Our target is a tetratricopeptide repeat protein from Streptomycetaceae, or possibly one domain of it. The site is a mostly helical surface, where leucines and a tryptophan lie among charged side chains, with a loop alongside.

Here is the target: MRDAEDIDVRGRLHTARELLAEGREREAAELVEYVLAHRTGLPAEDMAGSCGLSARLLALRGEQVRAGLLADLAVWLARSGTPGPCQARAFLDRAHTLHLLGDCEQALACLRTARELAPGHVPAPAPWEEPAQAS

And here is our starting binder, a nanobody: QVQLQESGGGLVQPGGSLRLSCAASGSIFRGYFMGWYRQDPGKGRELVALITSTGFTYYAGSVKGRFTISRDNAKNTVYLEMSSLKPEDTAVYYCNAYLRDRRPDGEDFWGQGTQVTVSS

Here is the predicted structure of the unmutated complex.
């Protein structure tokens, strides 16, 4: 493998998201860091997905500044003409990141934005929002 | 208030070089992503390059190896060095800044655009 065009980036990101859901954070981080290390020429959508997932993992490790920056970057990148589901994923990743960083007000706002962008692709509710579902 | 001023566009022959500059007010520079988009008539804007306050950069595949983005924090200025220019690079180039604040509706700031034309 010589660059991003030779890597199954979407497959690796999918695997990393599954590992994160299973609590296997170190393994997820290694996959995402590999993708970002080979980022030259990545389409903006794939770069956005990589940044968003990395932000969540950095927040779990307590790297607040880098986590916030990459979460914001994911949203910014996803706006480059990317379909609604890509933008929604970026906002979901930012919501989880901000929640982990203690910014619950902005986390909930990002979650609402994600649902507006992709209403037919609403992901499972985040555990931290379950009380708000009753309203 | 938007305070981005672009300069450096113009007419150049294929294979030529140009340097675009984007001067931002100091108030826009806190925690910013800054970047360059370009737009052909009748099409959406395409992200060309970005740079973060920490120096992280990204380039679209179409300009990889030919364009370089940089920032000068002392001058609140972002540059796009364009080399090996092709007719396909002809577009209006826009400077963009994204201001993160505590609100989820953070704001984009856009310049007025500068025309780059690559033609014989």
């Amino acid at each position: 493998m010589r660059d991003a065009e030779d890597i199954d980036v979407r497959g690796r990101l999918h695997t990393a998201r599954e590992l994160l859901a299973e609590g296997r954070e170190r393994e997820a981080a290694e996959l995402v860091e590999y993708v970002l290390a080979h980022r030259t020429g990545l389409p903006a959508e794939d770069m956005a997905g990589s940044c968003g997932l990395s932000a969540r993992l950095l927040a779990l490790r307590g790297e607040q500044v880098r986590a916030g920056l990459l979460a914001d970057l994911a949203v910014w990148l996803a706006r480059s003409g990317t379909p609604g589901p890509c933008q929604a994923r970026a906002f979901l990743d930012r919501a989880h990141t901000l929640h982990l960083l203690g910014d619950c007000e902005q986390a909930l706002a990002c979650l609402r934005t994600a649902r507006e962008l992709a209403p037919g692709h609403v992901p499972a509710p985040a555990p931290w929002e379950e009380p708000a579902q009753a309203s | 208030q938007v305070q981005l001023q672009e300069s450096g566009g113009g007419l150049v022959q294929p294979g030529g070089s140009l340097r675009l500059s984007c001067a931002a007010s100091g108030s826009i520079f806190r925690g910013y992503f800054m970047g360059w988009y370009r737009q052909d008539p009748g099409k959406g804007r395409e992200l060309v390059a970005l740079i973060t306050s920490t120096g992280f950069t990204y380039y679209a595949g179409s300009v990889k190896g030919r364009f370089t983005i940089s920032r000068d924090n002392a001058k609140n200025t972002v540059y796009l060095e364009m080399s090996s220019l092709k007719p396909e690079d002809t577009a209006v180039y826009y400077c963009n800044a994204y201001l993160r604040d505590r609100r989820p509706d953070g704001e984009d700031f856009w310049g007025q655009g500068t025309q780059v034309t690559v033609s014989s």

Residues are numbered sequentially along each chain, without an antibody numbering scheme. Every structure and outcome is a computed prediction, and none has been tested by experiment.

At the start, the binder's Phe33 and Leu50 lie against target Leu73 and Trp76, while its Arg100 and Asp108 form salt bridges with target Asp72 and Arg79. Each variant is made from the best design so far, which we call the working design.

## Variant 1: Leu50 and Thr52

We begin in CDR2, with Leu50 to Trp and Thr52 to Tyr. Both original residues touch target Leu73, and Leu50 also meets Trp76 and Leu77. The predicted effect on the binder's hold: far looser.

No reliable pose emerges, and we drop both edits. Two large rings may be too much where smaller side chains already reach the helix.

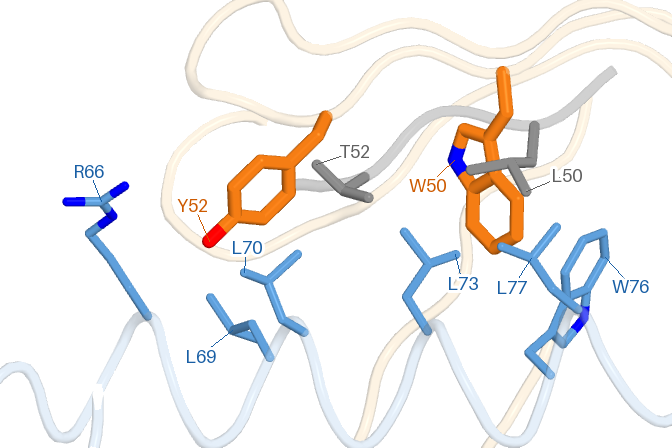
Leu50 to Trp and Thr52 to Tyr, with old side chains gray, new ones orange, and target residues, including Leu73, Trp76 and Leu77, blue. The close-ups each come from a single predicted structure, whose polar contacts are dashed; the text goes by what most predictions agree on, which may be fewer bonds.

## Variant 2: Thr54

Next comes Thr54 to Ile, at a CDR2 position resting on target Leu69. With this edit, the binder is expected to bind about as tightly as before.

Isoleucine keeps that contact and adds target Arg66, but binder Tyr58 loses a hydrogen bond to the target backbone. Perhaps gains and losses cancel. We keep threonine.

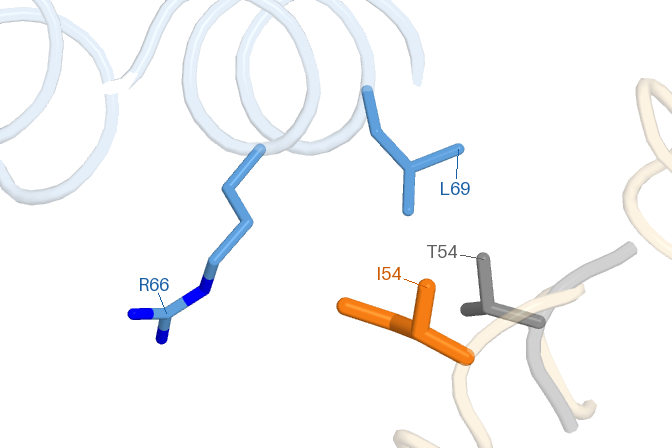
Thr54 to Ile beside target Arg66 and Leu69.

## Variant 3: Thr52 and Tyr59

Still in CDR2, take Thr52 to Phe and Tyr59 to Arg. The threonine contacts target Leu73, while the tyrosine grazes target Gly41. The pair likely makes a far looser binder than the working design.

The binder cannot be placed with confidence, so neither edit stays. Crowding by a ring at position 52 would fit both attempts there, although each had a companion edit.

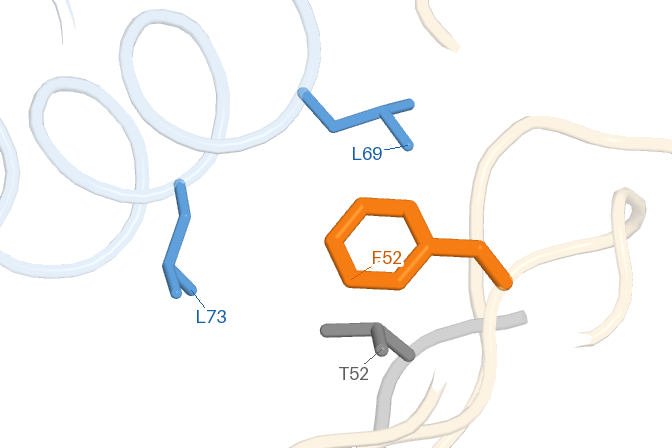
Thr52 to Phe with target Leu69 and Leu73.

## Variant 4: Gly31 and Thr57

Now consider Gly31 to Arg in CDR1 and Thr57 to Asn in CDR2. The glycine has no consistent partner, and the threonine only brushes target Arg39. Per the model, these edits probably boost affinity.

Asn57 makes a backbone hydrogen bond to target Arg39. Binder Tyr58 also settles against that arginine, while losing its contacts with target Ala44 and Leu77. Arg31 finds no lasting contact. A better fit along the target loop may explain the gain, but we cannot credit either edit alone. Both go forward.

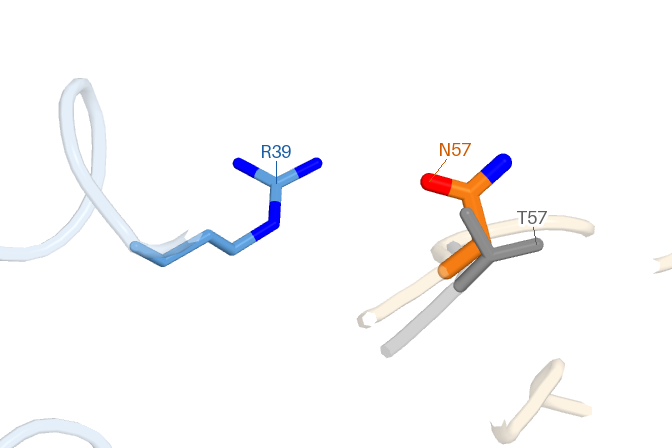
Thr57 to Asn next to target Arg39.

## Variant 5: Tyr58 and Asp105

The edits here are Tyr58 to Arg in CDR2 and Asp105 to Leu in CDR3. The tyrosine lies against target Arg39, Leu42 and Met47, hydrogen bonding to the Leu42 backbone. The aspartate touches target Phe91, and its backbone bonds to Arg79. The computed effect on the hold: much looser.

There is no dependable pose to inspect, and we discard the pair. Trading a well-seated ring for a positive charge near target Arg39 is one plausible cause.

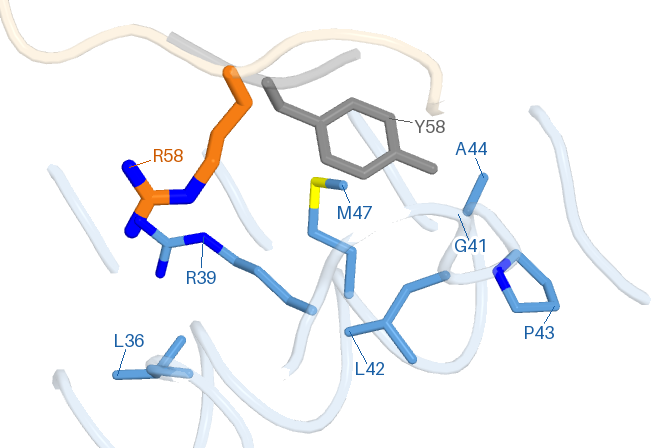
Tyr58 to Arg among target residues including Arg39, Leu42 and Met47.

## Variant 6: Phe33 and Phe56

What about Phe33 to Tyr and Phe56 to Trp? In CDR1, Phe33 meets target Leu69, Asp72, Leu73 and Trp76. In CDR2, Phe56 meets target Arg39, Met47 and Leu73. With these edits, the binder is expected to bind far less tightly.

Its placement becomes uncertain. These largely nonpolar patches may have no room for an added hydroxyl or a larger ring. Both phenylalanines stay.

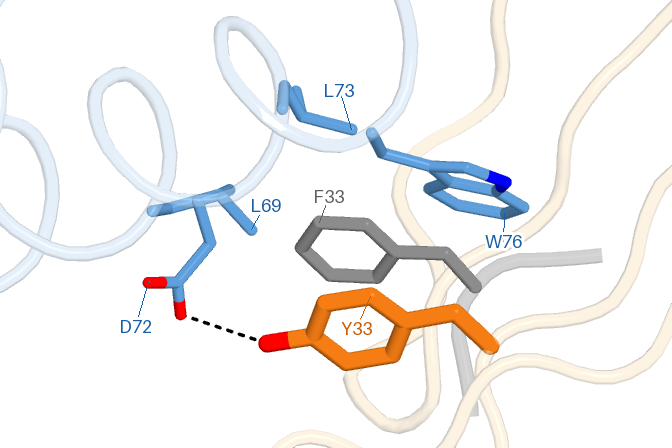
Phe33 to Tyr with target Leu69, Asp72, Leu73 and Trp76.

## Variant 7: Gly35 and Tyr59

Next are Gly35 to Asp in CDR1 and Tyr59 to Met in CDR2. The glycine just reaches target Trp76, and the tyrosine now shares a backbone-to-backbone hydrogen bond with target Gly41. Together, the edits likely give a much looser binder than the working design.

Met59 preserves the backbone bond. Asp35 presses against target Trp76, which loses its hydrogen bond with binder Asn96. Burying a charge beside that ring could be costly, though the aspartate is not tested alone. We keep neither edit.

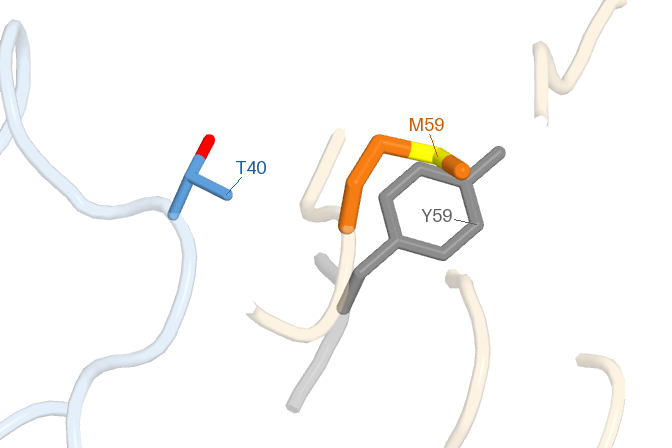
Tyr59 to Met near target Thr40.

## Variant 8: Tyr58 and Tyr98

Now we have Tyr58 to Ser and Tyr98 to Leu. The first tyrosine sits against the target loop and Met47, and the second, in CDR3, against target Trp76. Per the model, the pair probably lowers affinity sharply.

No convincing complex results, and both tyrosines remain. Smaller side chains presumably give up the broad contact that the rings provide, but we cannot say which loss matters more.

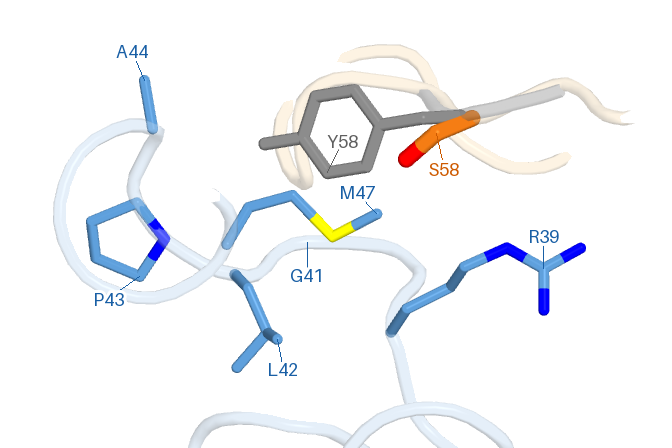
Tyr58 to Ser, laid onto the earlier design's pose, with target residues including Arg39, Leu42 and Met47.

## Variant 9: Asp105 and Asp108

In CDR3, Asp105 to Glu and Asp108 to Glu each add a carbon and keep the charge. Both aspartates engage target Arg79, the first through its backbone and the second through a salt bridge. Asp105 also touches target Phe91. The predicted effect on the hold: tighter.

Glu108 keeps the salt bridge and now also lies against Arg79, while Glu105 only skims target Phe91 and Arg94. Extra reach may let the charges sit more comfortably. The two edits enter the working design together.

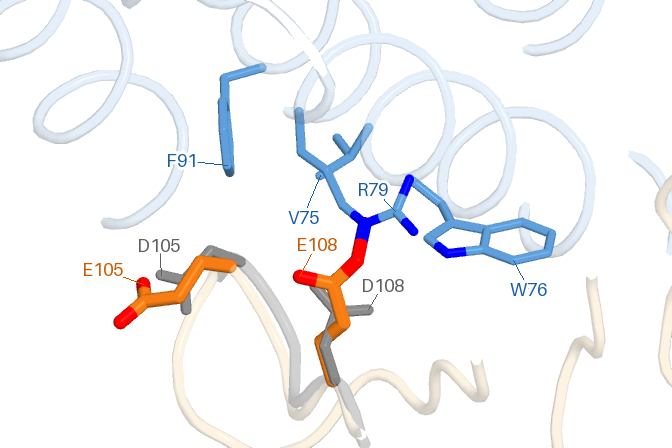
Asp105 to Glu and Asp108 to Glu with target Val75, Trp76, Arg79 and Phe91.

## Variant 10: Glu105

Glu105 to Asn changes the residue we just saw in light contact with target Phe91 and Arg94. With it, the binder is expected to bind less tightly.

Asparagine grazes target Arg79 and Phe91. Meanwhile, binder Glu108 loses its salt bridge, and binder Pro104 loses a backbone hydrogen bond to target Arg94. A negative charge here may help position CDR3 near these arginines. We keep glutamate.

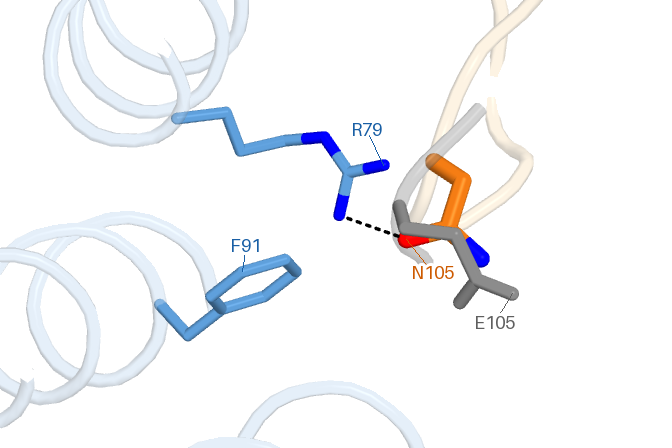
Glu105 to Asn beside target Arg79 and Phe91.

## Variant 11: Ser53 and Phe56

Back in CDR2, we have Ser53 to Tyr and Phe56 to Leu. The serine hardly reaches target Leu69, whereas the phenylalanine rests on target Arg39, Met47 and Leu73. These edits likely leave the binder neither much tighter nor much looser than the working design.

Tyr53 makes fuller contact with target Leu69, but Leu56 only brushes its target neighbours. A gain at one position may offset a loss at the other. Neither edit is carried forward.

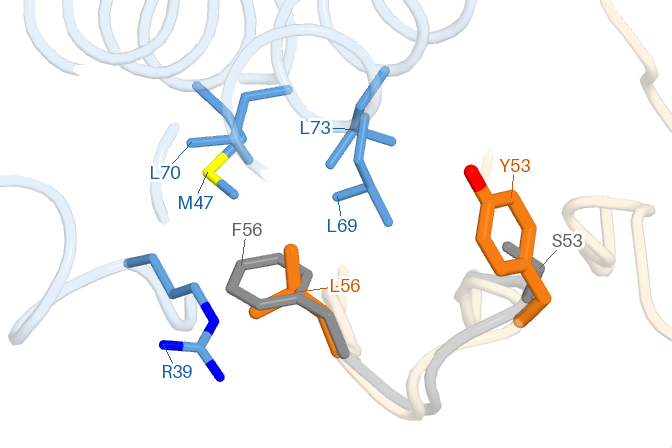
Phe56 to Leu and Ser53 to Tyr with target Arg39, Met47, Leu69, Leu70 and Leu73.

## Variant 12: Asn96

Asn96 to Phe replaces a CDR3 residue that both touches target Trp76 and hydrogen bonds to it. Per the model, this edit probably boosts affinity by a large margin.

Phenylalanine cannot make that side-chain bond, but it lays a ring against the tryptophan. The binder's framework Tyr37 now contacts Trp76 as well and supplies a hydrogen bond. Elsewhere, binder Thr54 gains target Arg66, while binder Leu50 loses target Trp76 and Leu77, and binder Phe33 loses target Leu69. A more aromatic enclosure for Trp76 seems to outweigh those losses. Phe96 joins the working design.

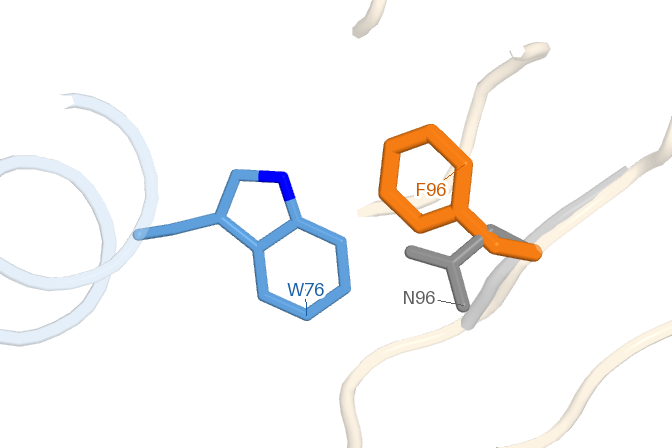
Asn96 to Phe at target Trp76, with the old binder laid onto the new pose.

## Variant 13: Arg31

Arg31 to Ala shortens a CDR1 side chain that by now lightly touches target Val65 and Leu69. The modelled effect on the hold: looser.

Alanine has no regular partner. Binder Tyr32 and Thr52 gain contact with target Leu69, while binder Thr54 and Phe56 lose target Arg66 and Leu70, respectively. Arginine may influence how the binder sits, though its own faint contacts do not explain the result. It stays.

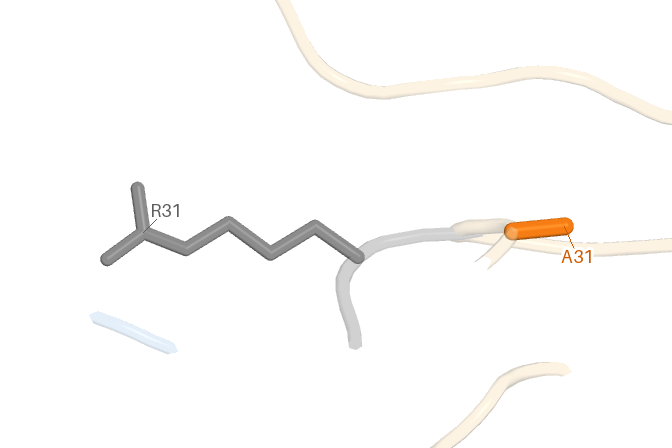
Arg31 to Ala, with the old binder laid onto the new pose and no target residue close enough to draw.

## Variant 14: Tyr32 and Phe33

Also in CDR1, consider Tyr32 to Val and Phe33 to Trp. The tyrosine skims target Leu69, and the phenylalanine lies against target Asp72, Leu73 and Trp76. With these edits, the binder is expected to bind much less tightly.

We get no trustworthy pose and set both aside. As with tyrosine earlier, position 33 may not accommodate anything larger than phenylalanine, but neither variant isolates that effect.

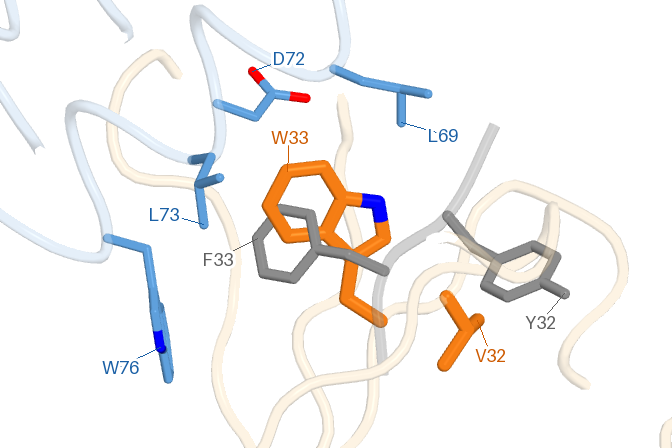
Phe33 to Trp and Tyr32 to Val with target Leu69, Asp72, Leu73 and Trp76.

## Variant 15: Arg102

Arg102 to Ala removes a charge from CDR3, at a position with no persistent target contact in the working design. Per the model, this probably leaves affinity about the same.

Alanine finds no partner either, which suggests that this side chain contributes little to the interface. The working design is unchanged.

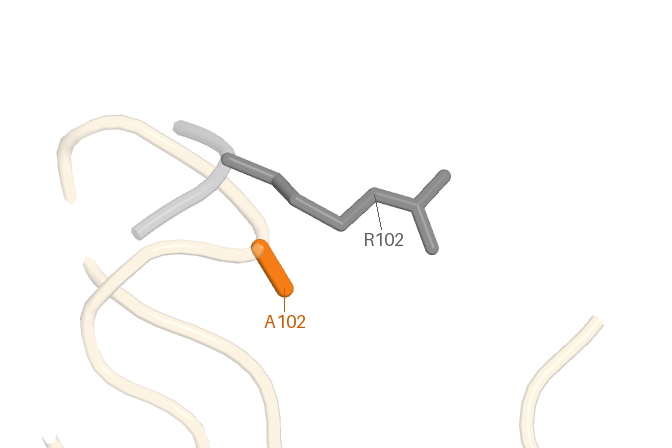
Arg102 to Ala, with no target residue near enough to be shown.

## What this target wants

The best design overall carries Gly31 to Arg, Thr57 to Asn, Asn96 to Phe, Asp105 to Glu and Asp108 to Glu. It is predicted to bind far more tightly than the start, with a confidently modelled interface.

Here is its sequence: QVQLQESGGGLVQPGGSLRLSCAASGSIFRRYFMGWYRQDPGKGRELVALITSTGFNYYAGSVKGRFTISRDNAKNTVYLEMSSLKPEDTAVYYCFAYLRDRRPEGEEFWGQGTQVTVSS

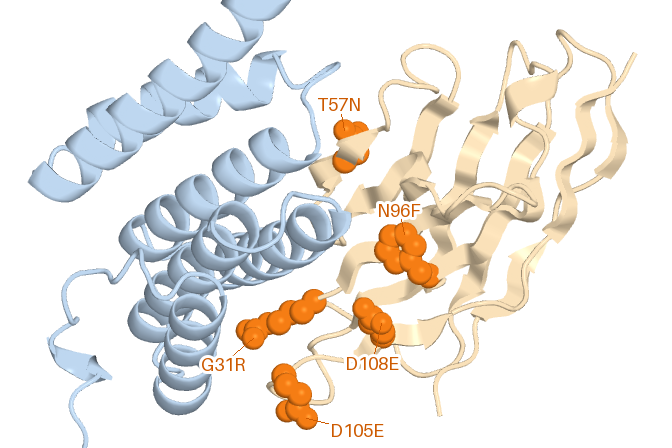
The whole final complex, with the target pale blue, the binder pale orange, and side chains that differ from the start as orange spheres.

Above all, the predictions favor aromatic side chains around target Trp76. Binder Phe96 is the clearest case, joined by Phe33, Tyr37, Tyr98 and Trp110. Beside them, the binder's nonpolar Phe33, Leu50 and Phe56 cover target Leu73, while its Phe56 and Tyr58 meet target Met47.

Around that core, they favor matched polar partners: binder Asn57 hydrogen bonding to target Arg39, binder Arg100 paired with target Asp72, and binder Glu108 with target Arg79. In the binder, glutamate is also preferred to asparagine at 105, and arginine to alanine at 31, even though both make only light contact.

What should we avoid in the binder? The predictions argue against bulky rings at 50 and 52, larger rings at 33 and 56, a charge at 35, and giving up the tyrosines at 58 and 98. These warnings all come from paired edits, so each is tentative for any single position.